Supplementary Note: Stepwise redesign of a minibinder against a ribbon-helix-helix antitoxin

The surface of the target covered by the binder combined an N-terminal loop and strand, a second short strand, a long helix and the loop that follows it. The target was the antitoxin component of a Bifidobacterium toxin-antitoxin system, a ribbon-helix-helix domain protein. The binder was a 92-residue minibinder that met this surface with its first and third helices. Structures and outcomes alike were computed, not measured: each reported effect rests on how a structure prediction model scored the interface.

Target sequence: MGFKAFPHRLIVRIGDEAYRKLRQESRKAGYQVALVERWFLIPQDVGDLYSGIAAKEELHDMMHPELPGGTLAGRRSGETYHDIFLTDAEYEVVILAAVKRGLTQGAYAAQILREQIAIAENLDWPIPENLTNKTVDDEARRMLRKLKTGQ

Starting design: MSLAERQEMAVLDSDSFIRVLQSLREEGASEGRASPEDLAEYDRIRDVFVALREEFARPGLTEAELDRLLAQAEQAEMDLAALIFRVNRENQ

Co-folded model of the target and the binder:
């Protein structure tokens, strides 16, 4: 088997402080930051991929108060570029979710990670137990099957 | 990351987009949410990714050629996002 398990590169840009906090909390939970990032990028419900803009805007408005200087327009200062490597299933979920939001994959990743970090911070970082490369990939495959069957 | 690795990733990324486009087109057609013009645009964008996949797979690509092709892939991704936004607006 000479095949890379993670053949897709996603370049993300988030605030330095947000990334530092995410890495710190991932380590506290016993995970590499990339594993938690991959988990955050997979929608938890098929409805999130196909739900109306109103449902997503409502959650977004409730969970993301305007942060000082915290916009994608500020990506040239105070931000860290890094790579997330994804399995086939994880990548397909990401581009599907990005397109449904009207975003490129990079813009989606930045938006979702920022949202999930804000949610996690408000909830005191409830990172799931027993995350592994397999469980995250299995969840992505489950999401794809739901999309393909409409269920 | 080597040029060859970047090429292979671009081929696999293109394959993923082609599958996603197929799924979105089928959804739009079967649910009656996509006009004939929207379905034609799905087909056009899919054809762009098919052509790009072939270009990414060619031996002997230079880094400049790969960057140019990746810019085309990014534009096609933006076209797809704009199409989905339009399809969603039409069904409000």
């Amino acid at each position: 088997m000479g095949f890379k398990a993670f053949p897709h590169r996603l370049i993300v840009r988030i605030g330095d402080e947000a990334y530092r906090k995410l890495r710190q909390e991932s380590r506290k939970a016993g995970y590499q930051v990339a594993l938690v990032e991959r988990w955050f990028l997979i929608p938890q419900d098929v409805g999130d991929l196909y739900s109306g803009i109103a449902a997503k805007e409502e959650l977004h408005d409730m969970m993301h108060p305007e942060l000082p200087g915290g916009t994608l327009a500020g990506r040239r200062s105070g931000e860290t570029y890094h790579d997330i490597f994804l399995t086939d299933a994880e990548y397909e979920v990401v581009i599907l979710a990005a397109v449904k939001r009207g975003l490129t994959q990079g813009a989606y990743a930045a938006q979702i990670l920022r949202e999930q970090i804000a949610i996690a911070e408000n909830l005191d970082w409830p990172i799931p137990e027993n995350l592994t490369n397999k469980t995250v990939d299995d969840e992505a495959r489950r999401m794809l099957r739901k999309l393909k069957t409409g269920q | 990351m080597s040029l060859a690795e970047r090429q292979e990733m671009a081929v696999l990324d293109s394959d993923s987009f082609i599958r996603v486009l197929q799924s979105l087109r089928e959804e739009g057609a079967s649910e009656g949410r996509a006009s004939p013009e929207d379905l034609a645009e799905y087909d056009r964008i899919r054809d762009v990714f098919v052509a790009l996949r072939e270009e990414f797979a060619r031996p002997g690509l230079t880094e400049a050629e790969l960057d140019r092709l990746l810019a085309q892939a990014e534009q096609a991704e933006m076209d797809l996002a704009a199409l989905i936004f339009r399809v969603n607006r039409e069904n409000q």

In the starting model, binder M9 and L12 on helix 1 lay against target P7, with M9 also touching F85, while M1 packed on R9. Further along helix 1, D13 hydrogen-bonded to H8 and packed on Y91, as did S16 on Y91. F17, V20 and L24 covered the nonpolar ridge of I95 and L96, flanked by salt bridges from R19 to E92 and from E27 to K100. On helix 3, E77 hydrogen-bonded to Q105 and its backbone, L80 and I84 packed on V99, and A81 sat against G102. This design was the first current lead, and each step was compared with the lead of its time.

Step 1. Given M9L/R19K, the variant was expected to fall far short of the current lead in binding the target. Both residues sit on helix 1, where M9 had packed on P7 and F85 and R19 had paired with E92. The model no longer placed the complex with confidence, so the new contacts are unknown. Lysine keeps the positive charge, and the contacts do not show which replacement did the harm. The lead was unchanged.

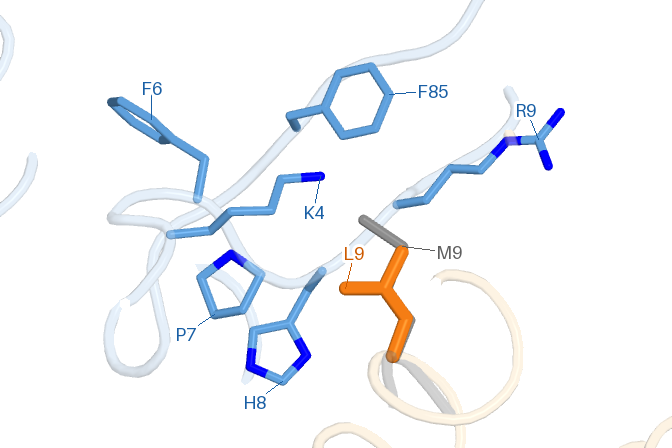
Close-up of M9L laid onto the earlier design's pose, with the old side chain gray, the new one orange and target residues K4, F6, P7, H8, R9 and F85 blue. Each close-up shows one of several predicted models, with close polar atoms joined by dashes; the description keeps to bonds found in a majority of the models.

Step 2. What M9Y/F17N produced, where the target is concerned, was much weaker predicted binding. M9 had covered P7 and F85, and F17, two turns along helix 1, had packed on I95. No reliable placement was returned for the pair. A likely contributor was N17, which would set a polar amide against nonpolar I95, but Y9 was not tested alone. The lead stayed as it was.

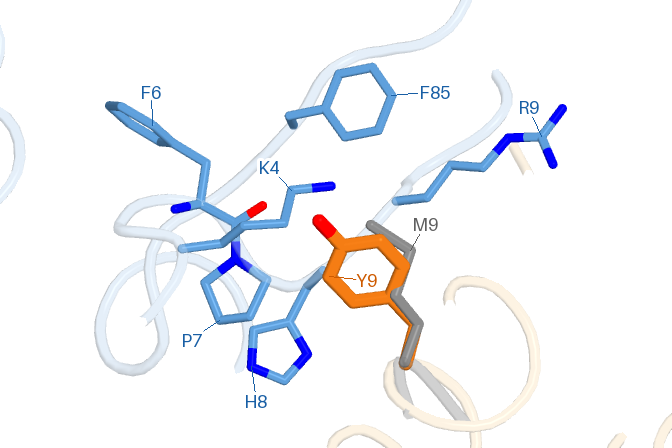
Close-up of M9Y laid onto the earlier design's pose, with target residues K4, F6, P7, H8, R9 and F85.

Step 3. F17H/E77A on the binder: predicted binding far down vs. the current lead. F17 had packed on I95 from helix 1, and E77 had hydrogen-bonded to Q105 and packed on T104 from helix 3. The modelled pose was again uncertain. Alanine cannot make the side-chain hydrogen bonds of glutamate, and histidine is more polar than phenylalanine; either loss may have mattered. The lead was kept.

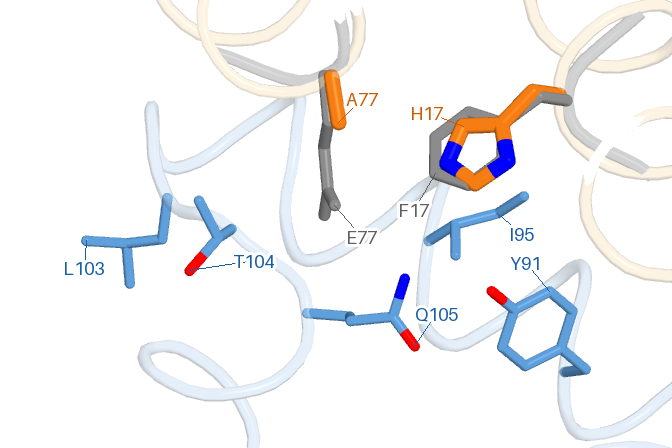
Close-up of F17H/E77A laid onto the earlier design's pose, with target residues Y91, I95, L103, T104 and Q105.

Step 4. Basically, V20I/L24S pushed predicted binding sharply downward. V20 had touched E92, I95 and L96 from the middle of helix 1, and L24, one turn on, had packed on L96. With the variant's position unresolved, no new contacts could be read. Serine is small and polar, so it probably gave L96 poor cover, though the share due to V20I remains open. The lead did not change.

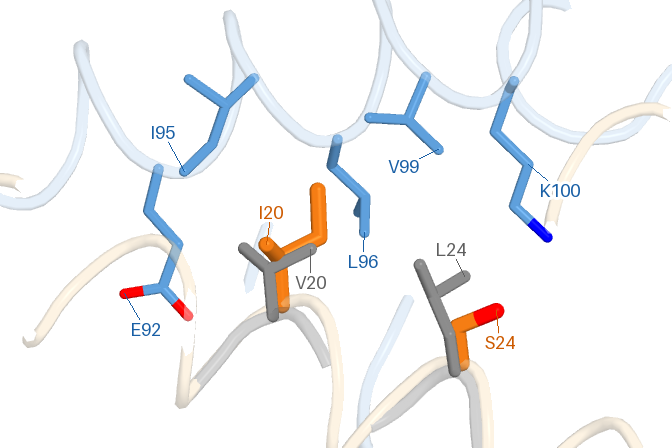
Close-up of V20I/L24S laid onto the earlier design's pose, with target residues E92, I95, L96, V99 and K100.

Step 5. Given L24F/A81L, the variant was expected to fall well short of the current lead in binding the target. L24 had packed on L96, and A81 on helix 3 had rested against G102. The model could not settle on a binding pose. Both new side chains are larger, and crowding is a plausible cause, but the two were not separated. The lead was retained.

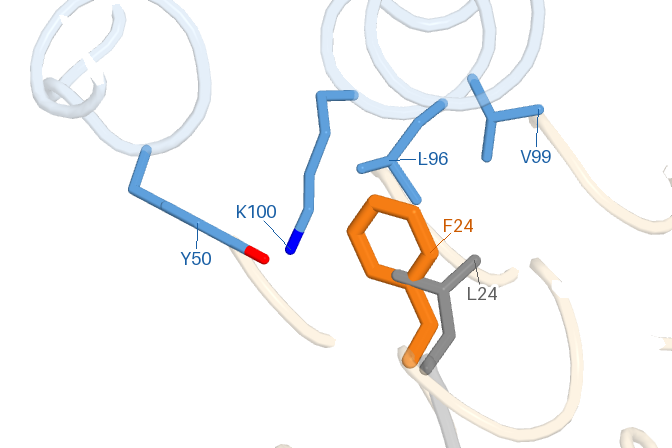
Close-up of L24F laid onto the earlier design's pose, with target residues Y50, L96, V99 and K100.

Step 6. What M9F produced, where the target is concerned, was tighter predicted binding. M9 had touched only P7 and F85 from helix 1; F9 packed on F3, P7, H8, R9 and F85. The broad aromatic ring probably suited this mostly nonpolar and aromatic patch better than the methionine chain did. As a single replacement, M9F can be credited with the gain, and it became the current lead.

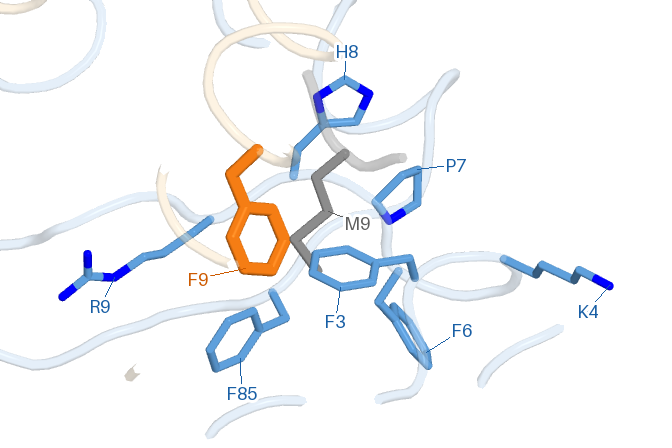
Close-up of M9F, with target residues F3, K4, F6, P7, H8, R9 and F85.

Step 7. F9M/E77D on the binder: predicted binding far down vs. the current lead. M9 kept F3, P7 and F85 but gave up H8 and R9. D77 still packed on T104 but lost Q105, including both hydrogen bonds, perhaps because aspartate is shorter than glutamate. New packing of F17 on Q105 and M78 on M63 did not compensate. The two replacements were not separated, and F9 and E77 stayed in the lead.

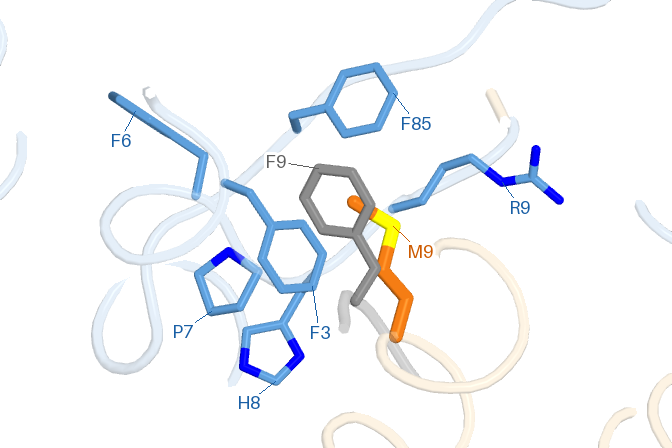
Close-up of F9M, with target residues F3, F6, P7, H8, R9 and F85.

Step 8. Basically, E74R pushed predicted binding sharply downward. E74, on helix 3, had made only slight contact with G70 in the target loop. R74 made no steady contact, and the whole binder shifted in the model. So small a lost contact does not explain so large a predicted drop. The replacement reversed the charge, but how that disturbed the pose is unclear. E74 was kept.

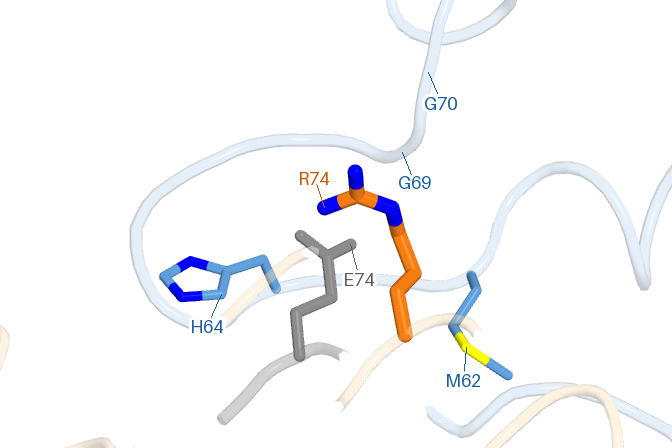
Close-up of E74R, with target residues M62, H64, G69 and G70.

Step 9. Given R19K/E27Y, the variant was expected to fall far short of the current lead in binding the target. Both helix 1 residues had formed salt bridges, R19 with E92 and E27 with K100. No trustworthy pose emerged for the variant. Tyrosine has no negative charge to pair with K100, which may have contributed, but K19 was changed at the same time. Neither replacement was carried forward.

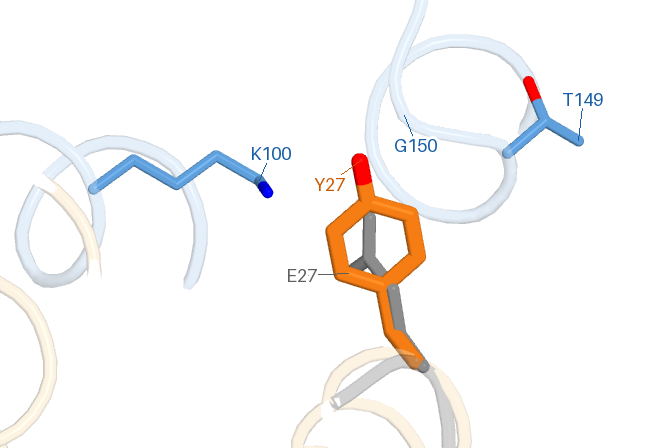
Close-up of E27Y laid onto the earlier design's pose, with target residues K100, T149 and G150.

Step 10. What D13Q/E74Y produced, where the target is concerned, was much weaker predicted binding. D13 had hydrogen-bonded to H8 and packed on Y91 from helix 1, while E74 had lightly met G70 from helix 3. The predicted arrangement was too uncertain to show what replaced them. Glutamine is longer than aspartate and may not have fitted the same space, but Y74 could equally have been at fault. The lead stood.

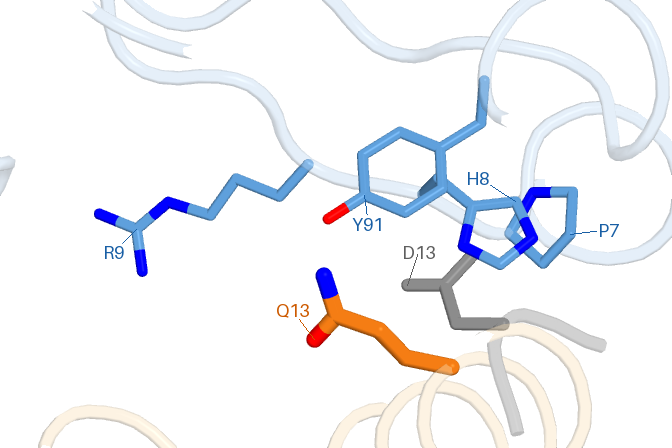
Close-up of D13Q, with target residues P7, H8, R9 and Y91.

Step 11. L12N/N88K on the binder: predicted binding up vs. the current lead. L12 had packed on F3 and P7 from helix 1; N12 gave up F3, kept P7 and hydrogen-bonded to its backbone. At position 88 on helix 3, asparagine and lysine alike only grazed K100. S16 also gained a hydrogen bond to H8. The amide of N12 probably helped by satisfying a polar backbone group, though the pair was not split. Both replacements entered the new lead.

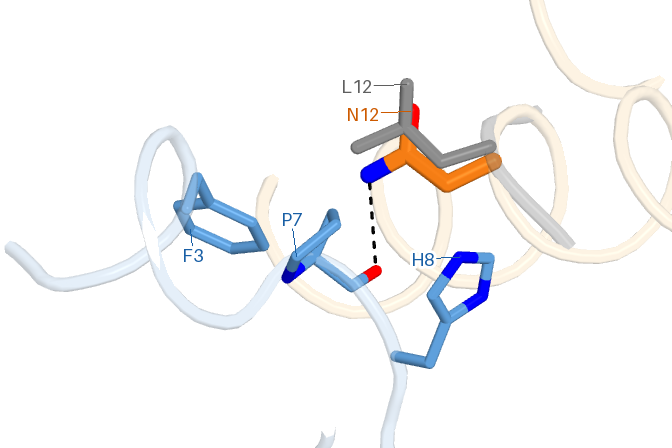
Close-up of L12N, with target residues F3, P7 and H8.

Step 12. Basically, F9K/S16Y pushed predicted binding sharply downward. F9 had spread over F3, P7, H8, R9 and F85, and S16, two turns along helix 1, had hydrogen-bonded to H8 and packed on Y91. The model offered no dependable pose. A charged lysine is a poor substitute for an aromatic ring in this patch, and that probably hurt, although the bulk of Y16 may have too. F9 and S16 were retained.

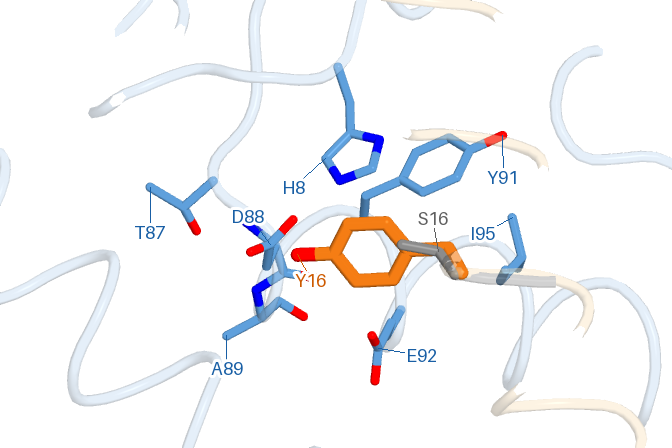
Close-up of S16Y laid onto the earlier design's pose, with target residues H8, T87, D88, A89, Y91, E92 and I95.

Step 13. Given M1L/S16E, the variant was expected to fall far short of the current lead in binding the target. M1, in the N-terminal loop, had packed on R9 and F85; S16 had hydrogen-bonded to H8 and packed on Y91. The variant's placement was not confidently modelled. E16 would bring negative charge near target D88 and E92, so repulsion is a possible cause, but M1L was not ruled out. The lead was unaltered.

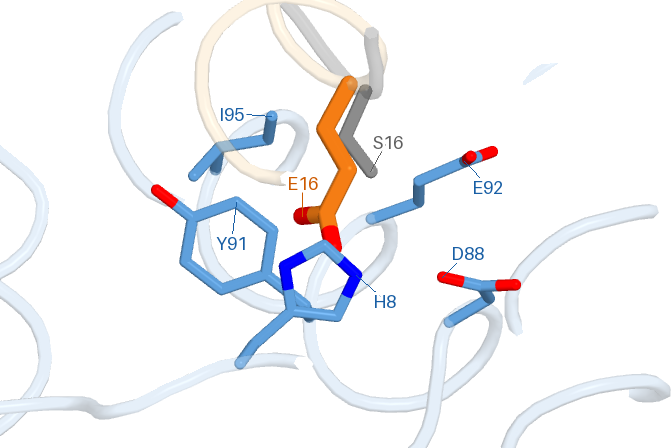
Close-up of S16E laid onto the earlier design's pose, with target residues H8, D88, Y91, E92 and I95.

Step 14. What V20F produced, where the target is concerned, was much weaker predicted binding. V20 had packed on E92, I95 and L96 in the middle of helix 1. F20 kept I95 and L96 and reached V99, but lost E92, and neighboring L24 no longer packed on L96. The larger ring probably crowded a space that suited valine. This was a single replacement, so the predicted loss belongs to it, and V20 remained.

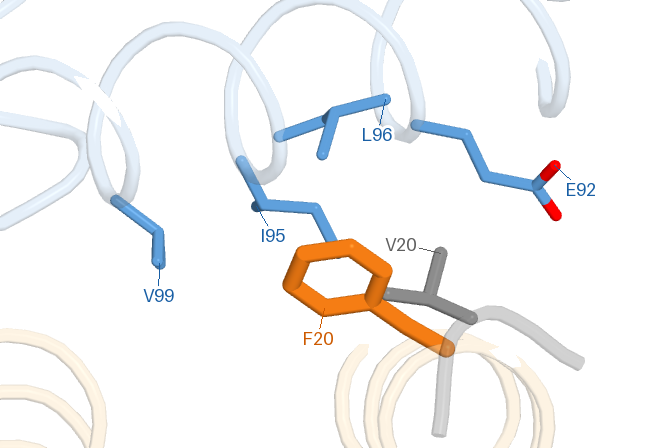
Close-up of V20F, with target residues E92, I95, L96 and V99.

Step 15. E77K/I84M on the binder: predicted binding flat vs. the current lead. On helix 3, E77 had packed on T104 and Q105 and hydrogen-bonded to Q105 and its backbone; K77 only brushed Y91 and Q105. M84 kept V99 but lost K100. S16 gained a hydrogen bond to E92, which may have offset part of the loss. With no predicted gain, the pair was not carried forward.

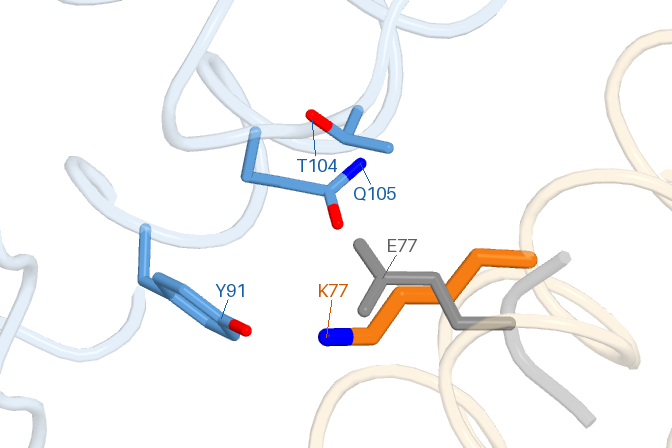
Close-up of E77K, with target residues Y91, T104 and Q105.

Step 16. Basically, R6Q/D13N pushed predicted binding upward. R6, near the start of helix 1, had made no steady contact, and Q6 only lightly met R9. D13 had hydrogen-bonded to H8 and packed on Y91; N13 kept both contacts and added hydrogen bonds to Y91 and to the backbone of R9. An amide can both donate and accept hydrogen bonds, which probably suited this polar cluster. The pair was not separated, and both replacements joined the lead.

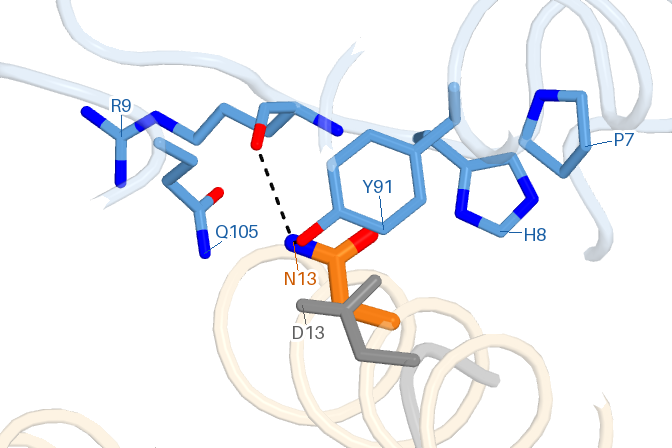
Close-up of D13N, with target residues P7, H8, R9, Y91 and Q105.

Step 17. Given F17W/L24V, the variant was expected to equal the current lead in binding the target. F17 had packed on I95; W17 kept that contact, added V99 and hydrogen-bonded to Y91. V24 traded L96 for V99. Elsewhere, I84 packed on G102 and K88 hydrogen-bonded to the backbone of K100, but S16 lost its hydrogen bond to H8. Gains and losses perhaps canceled. The lead stayed in place.

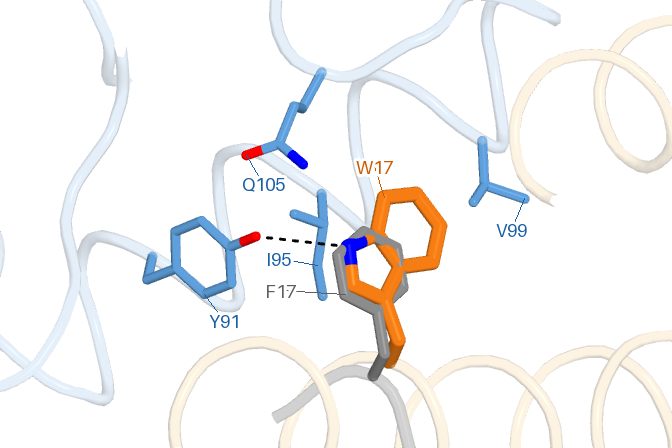
Close-up of F17W, with target residues Y91, I95, V99 and Q105.

Step 18. What F17V/R19H produced, where the target is concerned, was unaltered predicted binding. V17 still packed on I95, but H19 only grazed E92, where R19 had formed salt bridges with D88 and E92. The pose shifted; N13 packed on H8 but lost its hydrogen bond to Y91, and E77 lost its side-chain contact with Q105. The contacts alone, mostly losses, do not explain the level result. The replacements were not adopted.

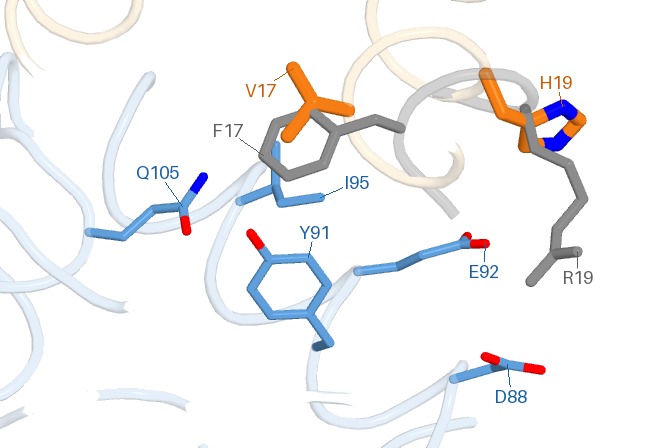
Close-up of F17V/R19H, with target residues D88, Y91, E92, I95 and Q105.

The best design overall was therefore the lead from step 16, which carried M9F, L12N, N88K, R6Q and D13N. Its interface was modelled with confidence, and its predicted binding was far stronger than that of the starting design.

Final design: MSLAEQQEFAVNNSDSFIRVLQSLREEGASEGRASPEDLAEYDRIRDVFVALREEFARPGLTEAELDRLLAQAEQAEMDLAALIFRVKRENQ

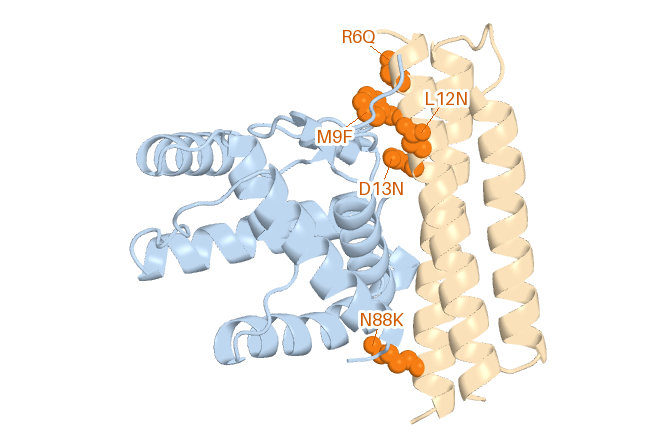
The whole final complex, with the target pale blue, the binder pale orange and the side chains that differ from the start shown as orange spheres.

Taken together, the predictions favored a binder whose helix 1 changes character along its length. At position 9, facing F3, P7, H8, R9 and F85, they favored phenylalanine: it improved on methionine alone, while leucine, tyrosine and lysine failed only in pairs. Next to it, small amides appeared to suit the polar edge, with N12 meeting the backbone of P7 and N13 meeting H8, Y91 and the backbone of R9. The longer Q13 fared badly, though alongside E74Y. S16 was best left small, since tyrosine and glutamate both accompanied large predicted losses.

The ridge of I95, L96 and V99 called for nonpolar side chains of the right size. Position 17 tolerated tryptophan or valine in pairs that held level, whereas pairs with asparagine or histidine there fell sharply. V20 should not become phenylalanine. At position 24, leucine served well and valine was tolerated, while serine and phenylalanine came with losses.

Charge gave less certain lessons. R19 faced the acidic D88 and E92, yet histidine was tolerated in one pair and lysine was not in two. E27 suited K100, although its only replacement was tested alongside another. On helix 3, E74 was best kept, as arginine alone cost much of the predicted binding. E77 made good contacts with T104 and Q105, but the level result with lysine means it cannot be called essential. The clearest things to avoid were a bulky ring at position 20 and a reversed charge at position 74; polar groups against the ridge and extra bulk beside G102 were probable risks.